Side-chain preferences of a minibinder against a DUF982 domain-containing protein

The target is a DUF982 domain-containing protein, with the sequence: MKPDMFETPVTILTGLGIPTPIHSVMHAYRFLLEWPTPIHDAAHAVALRACKAAIDCAIDPETARSVFVAFADRHDLLAPELGGIMAARNKQGSDPHLR

The starting minibinder has the sequence: LELLRRMIARRLGLPFSDEETQFFLDAHINGDWSEKTLDRIEAIIAAKYKAKLAKEGIDGDTPAGRFRIRAAAFAKMAQLLAVLDRYLEIMRNN

Computed backbone of the complex, before any changes:
Amino acid sequence: MKPDMFETPVTILTGLGIPTPIHSVMHAYRFLLEWPTPIHDAAHAVALRACKAAIDCAIDPETARSVFVAFADRHDLLAPELGGIMAARNKQGSDPHLR
Amino acid sequence: LELLRRMIARRLGLPFSDEETQFFLDAHINGDWSEKTLDRIEAIIAAKYKAKLAKEGIDGDTPAGRFRIRAAAFAKMAQLLAVLDRYLEIMRNN
Repeated sequence: MKPDMFETPVTILTGLGIPTPIHSVMHAYRFLLEWPTPIHDAAHAVALRACKAAIDCAIDPETARSVFVAFADRHDLLAPELGGIMAARNKQGSDPHLR
Repeated sequence: LELLRRMIARRLGLPFSDEETQFFLDAHINGDWSEKTLDRIEAIIAAKYKAKLAKEGIDGDTPAGRFRIRAAAFAKMAQLLAVLDRYLEIMRNN
């Protein structure tokens, strides 16, 4: 099995905002192939080429990840990242009685 | 055009001619994302990056050099698209 895994998964929002982690170049490539046919979407085309190149071992998986992230960001698919904002949201939703 | 060229140079860290800049803009405006167009965009960026490496004394003609150049070209293509989107957004606000 080839090491096409991302160091950190890219979590995207699919359907009705369902978080879906993308762990590998192959997974990202399949997602791009299943994406509705874009009429003027350069970001999809570039991401597809990058993922295919990584599968062919012509570039590294982390480069393909960064290009896929750019595609996802352009289409507003990226899930929020952890950090100061997440800490603020956790404060809002930190109800110990939910256990 | 001059604003766009400056935006691209700042974001990608690579200098492009007015002709190359106009080509990128025209492809984006026309929605021309054919394999031929993408091959040309990749080639233009790769050539600029290879020239940058050569100025730093790095040989882009080795197998490792070619690998590095191609990876950088893909990353730069994604950055280019983001810059083109922002440029057109700025123009729409006029």

Every structure and binding outcome described here is a prediction from a modelled interface, and none has been measured.

The first mutant combines L38Q, R70K and A71N, and according to the structural model it increases binding. In binder helix 3, Gln38 still lies against target Arg49 and adds a hydrogen bond to the Ala45 backbone. In helix 4, Lys70 reaches target Ala58 as well as Ile59, while Asn71 forms hydrogen bonds, impossible for alanine's side chain, to target Thr63 and the Asp60 backbone. The new amides plausibly help, although no edit can be credited alone. This mutant becomes the baseline.

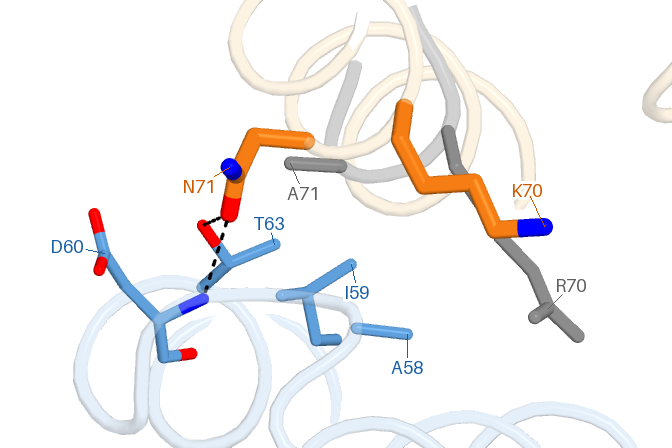
A71N and R70K beside target Ala58, Ile59, Asp60 and Thr63, with old side chains gray, new ones orange and target residues blue. Throughout, dashed lines are the polar contacts of just the one model drawn; a bond that most other predictions lack is treated as absent in the text.

Should the binder carry Q38W, E42G and F74R, its predicted affinity will fall sharply. The model cannot place this mutant reliably. All three replaced residues touch target Arg49 in the baseline, so added bulk, a lost salt bridge and a new positive charge could each contribute.

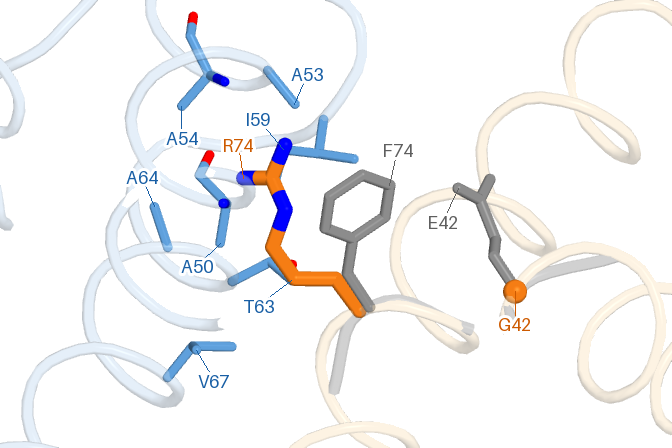
F74R and E42G, laid onto the baseline pose, with target Ala50, Ala53, Ile59 and Thr63.

On this prediction, K70V would make binding no different. The shorter valine gives up target Ala58 but stays against Ile59, suggesting that lysine's reach and charge are dispensable. The baseline keeps Lys70.

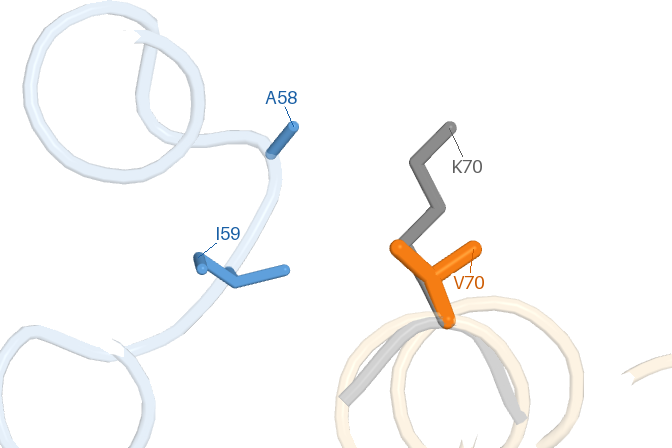
K70V beside target Ala58 and Ile59.

Of the baseline and the F67Y mutant, neither is predicted to be the better binder. Either ring in helix 4 rests on the target loop from Ala58 to Asp60. Tyrosine adds hydrogen bonds to that aspartate's side chain and backbone, which perhaps only replace bonds to water. The binder retains Phe67.

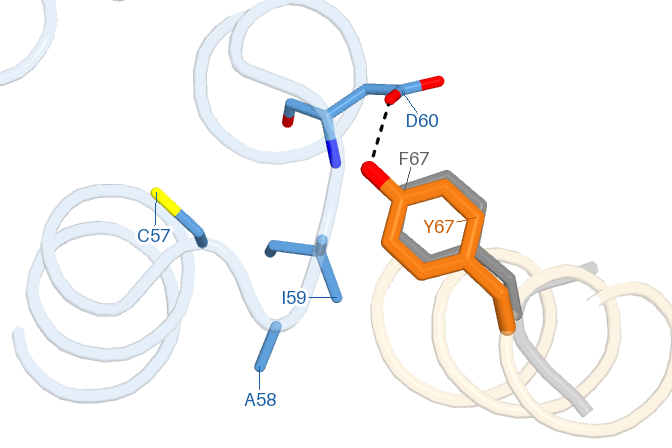
F67Y beside target Cys57, Ala58, Ile59 and Asp60.

There is reason to expect that L81R makes binding stronger. Like leucine, this helix 4 arginine touches target Ala42 and Ala43, but it also extends to Arg74 and donates a hydrogen bond to the Ala70 backbone. These gains appear to outweigh the closeness of two positive charges, and the edit joins the baseline.

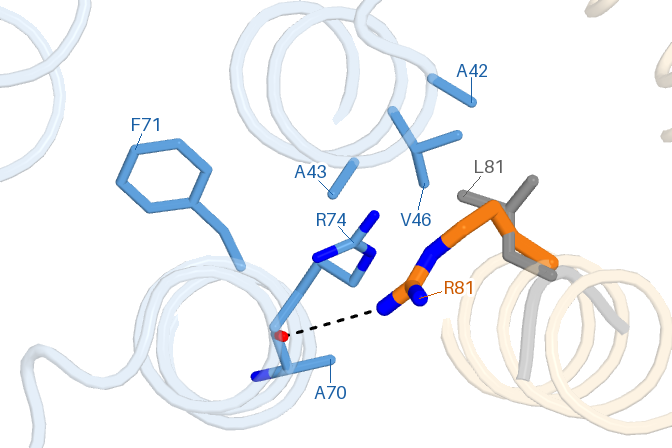
L81R among target Ala42, Ala43, Ala70 and Arg74.

Looking at F67Y on this new baseline, the predicted verdict is neutral. Tyrosine again bonds to target Asp60, while binder Lys70 slips off target Ala58. The hydroxyl offers no net advantage in either background and is not retained.

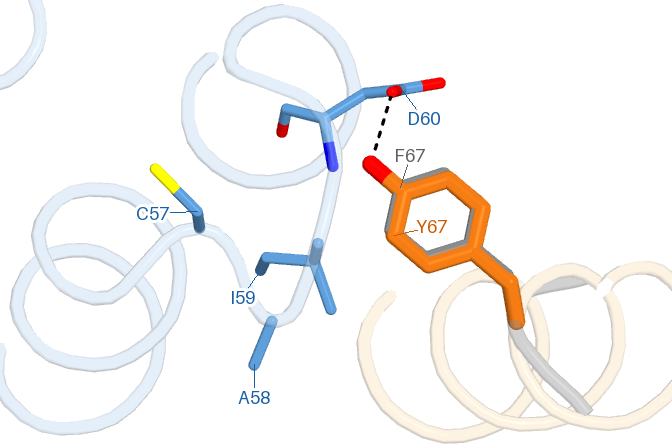
F67Y with the target stretch from Cys57 to Asp60.

According to the structural model, combining F67L, R81E and D85L decreases binding. Binder Leu67 only grazes the loop that phenylalanine covers. Glu81 forms a salt bridge with target Arg74 but loses the bond to target Ala70, while Leu85 reduces aspartate's salt bridge with the same arginine to simple packing. The new charge pair does not rescue the combination, and the cost cannot be assigned to one edit.

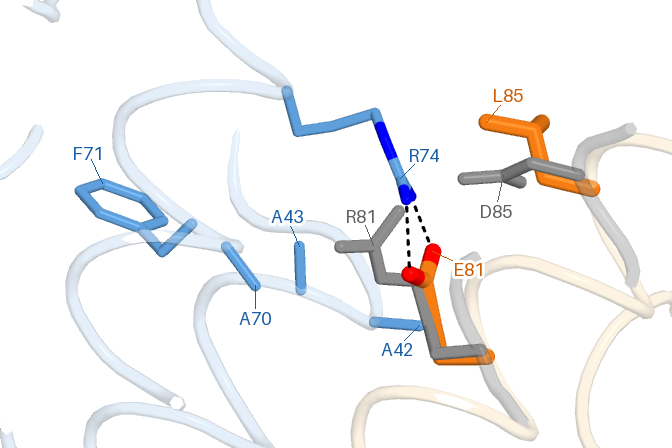
R81E and D85L near target Ala42, Ala43, Ala70 and Arg74.

Should the binder carry K70I, its affinity is expected to fall steeply. Lysine lies against target Ala58 and Ile59, but the mutant yields no trustworthy pose for comparison. Since the similarly branched, nonpolar valine is tolerated in an earlier baseline, the contacts leave this result unexplained.

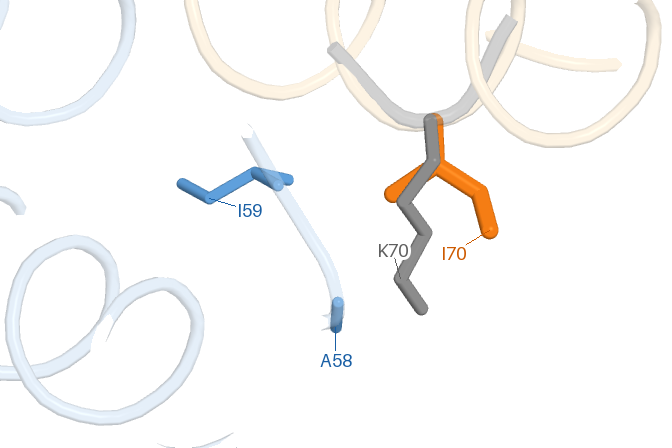
K70I, laid onto the baseline pose, beside target Ala58 and Ile59.

On this prediction, M77E would make binding much weaker. Both side chains reach from helix 4 to target Val46, so the likely penalty is a carboxylate held against a nonpolar surface. Binder Gly31 and Gln38 also lose their hydrogen bonds to target His40 and Ala45, respectively.

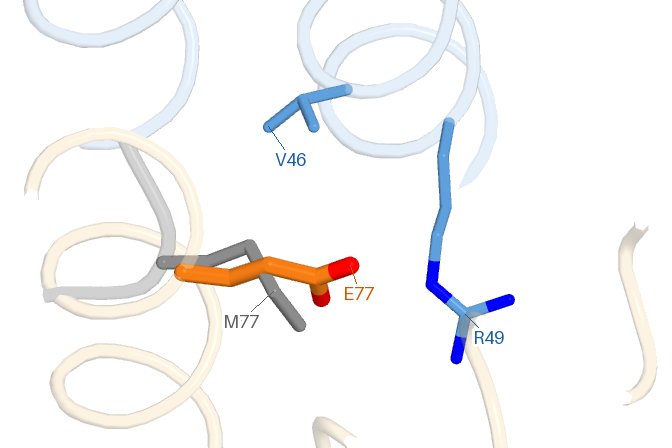
M77E beside target Val46 and Arg49.

Between the baseline and the F74V mutant, the model finds no clearly better binder. Phenylalanine, in helix 4, spans target Arg49, Ala50, Ala53 and Ile59; valine keeps Ala50 and Ile59 and picks up Thr63. A smaller nonpolar group seems sufficient, perhaps helped by a new salt bridge from binder Glu35 to target Arg49. The baseline is unchanged.

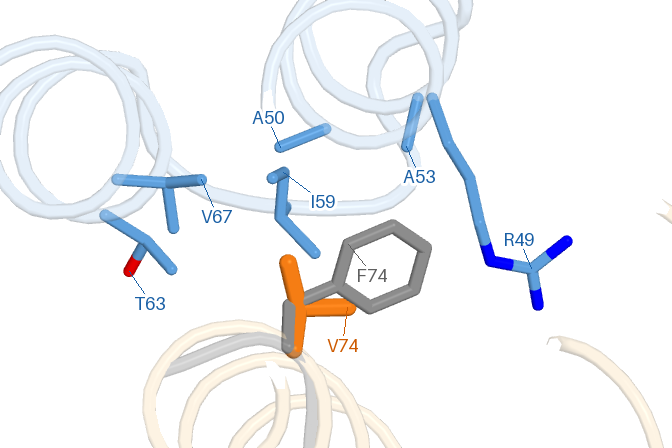
F74V among target Arg49, Ala50, Ala53, Ile59 and Thr63.

There is reason to expect that H28Y makes binding weaker. Histidine, in binder helix 2, hardly reaches target Ala42, whereas tyrosine settles against it. Meanwhile binder Arg81 loses its hydrogen bond to target Ala70, so the larger ring may gain its contact at the expense of a more useful one.

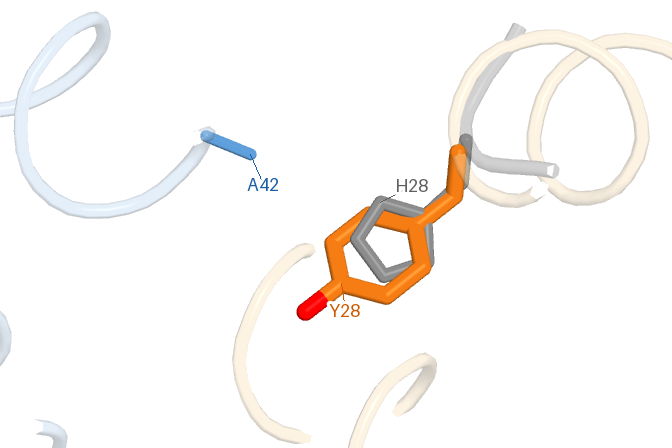
H28Y beside target Ala42.

For F74I, the computed binding verdict is neutral. Isoleucine preserves most of the ring's contacts, trading target Ala53 for Thr63, which again suggests that aromaticity is optional. Binder Glu35 switches its salt bridge from target Lys52 to Arg49, and binder Gln38 loses its backbone bond to target Ala45, with no evident net cost. Phe74 stays in the baseline.

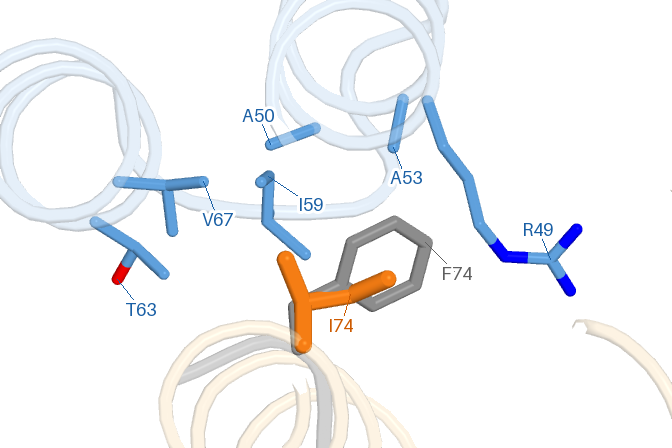
F74I among target Arg49, Ala50, Ala53, Ile59 and Thr63.

According to the structural model, N71L greatly decreases binding. No dependable pose emerges. Leucine is close to asparagine in size but cannot reproduce its hydrogen bonds to target Thr63 and the Asp60 backbone, which suggests that the amide is an important anchor.

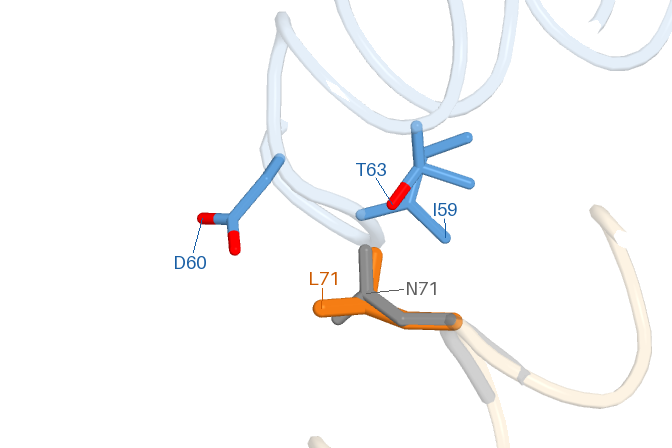
N71L, laid onto the baseline pose, beside target Ile59, Asp60 and Thr63.

Should the binder carry E42W, its modelled affinity will fall. Glutamate in helix 3 forms a salt bridge with target Arg49, which the uncharged tryptophan merely brushes. Binder Glu35 also loses its bridge to target Lys52, so poorer charge pairing along this basic helix is a likely cause.

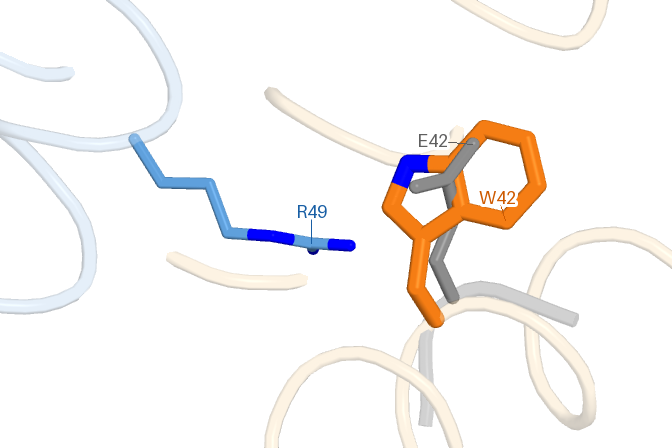
E42W beside target Arg49.

On this prediction, F67A would leave binding much as it is. Alanine gives up the ring's contacts with target Ala58, Ile59 and Asp60, and binder Lys70 loses target Ile59. The ring apparently contributes less than its contacts imply, though it remains in the baseline.

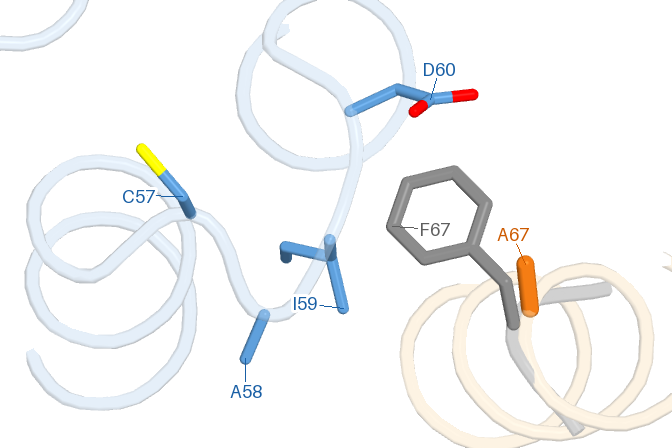
F67A beside target Cys57, Ala58, Ile59 and Asp60.

Of the baseline and the L1P mutant, the better predicted binder is the mutant, by a wide margin. Neither leucine nor proline at the binder's amino terminus makes lasting contact with the target, so the interface does not explain the gain. The edit is carried into the baseline.

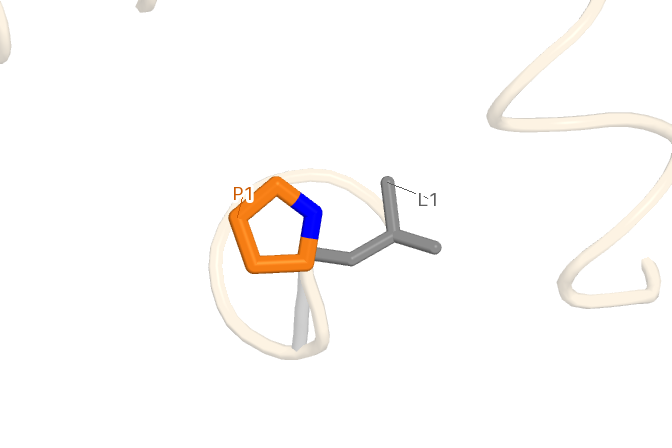
L1P, with no target residue close enough to be drawn.

There is reason to expect that R81M makes binding far weaker. Methionine keeps target Ala42 and Ala43 and adds Val46, but loses Arg74 and the hydrogen bond to Ala70. Binder Gln38 also loses its bond to target Ala45. Together with the leucine comparison, this suggests that nonpolar packing cannot replace arginine's long-reaching hydrogen bond donor.

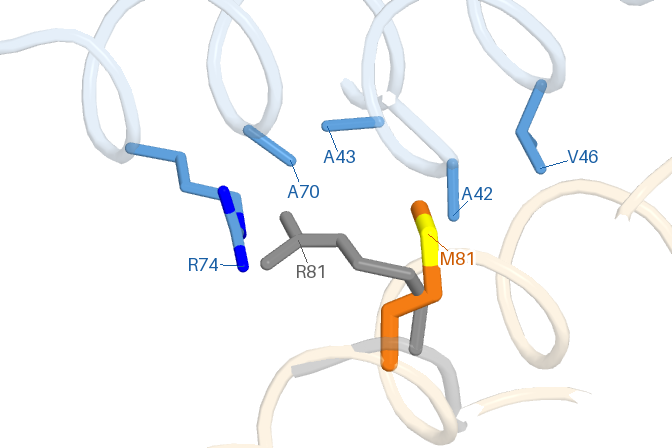
R81M among target Ala42, Ala43, Val46, Ala70 and Arg74.

The best design overall carries L1P, L38Q, R70K, A71N and L81R. Its interface is modelled with confidence, and it is predicted to bind far better than the start.

Its sequence is: PELLRRMIARRLGLPFSDEETQFFLDAHINGDWSEKTQDRIEAIIAAKYKAKLAKEGIDGDTPAGRFRIKNAAFAKMAQLRAVLDRYLEIMRNN

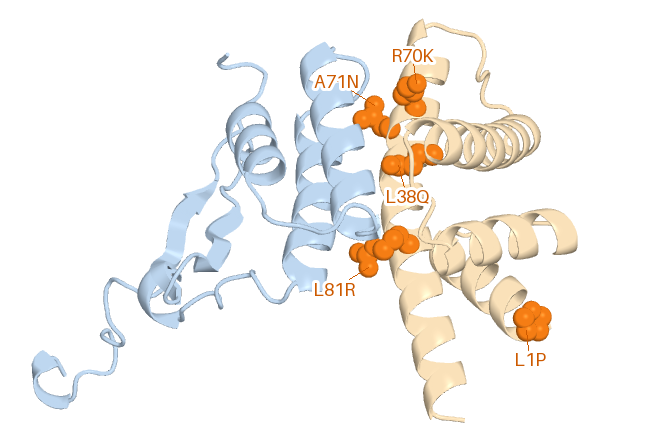
The final complex, with the target pale blue, the binder pale orange and side chains that differ from the start as orange spheres.

Against this target, the predictions favor a binder whose helix 4 flanks nonpolar packing with hydrogen bonds: Asn71 to target Asp60 and Thr63, and Arg81 to the backbone of target Ala70. Between them, binder position 74 accepts phenylalanine, valine or isoleucine, and position 77 prefers methionine to glutamate against target Val46. On helix 3, they favor acidic residues facing target Arg49 and Lys52, most clearly binder Glu42; Gln38 is supported only as part of a combination. Position 67 is permissive, position 70 tolerates valine but not isoleucine, and Pro1 is favored for no visible reason. The changes to avoid, on these predictions, are nonpolar replacements at binder positions 71 and 81, a negative charge at 77, loss of the acid at 42 and tyrosine at 28.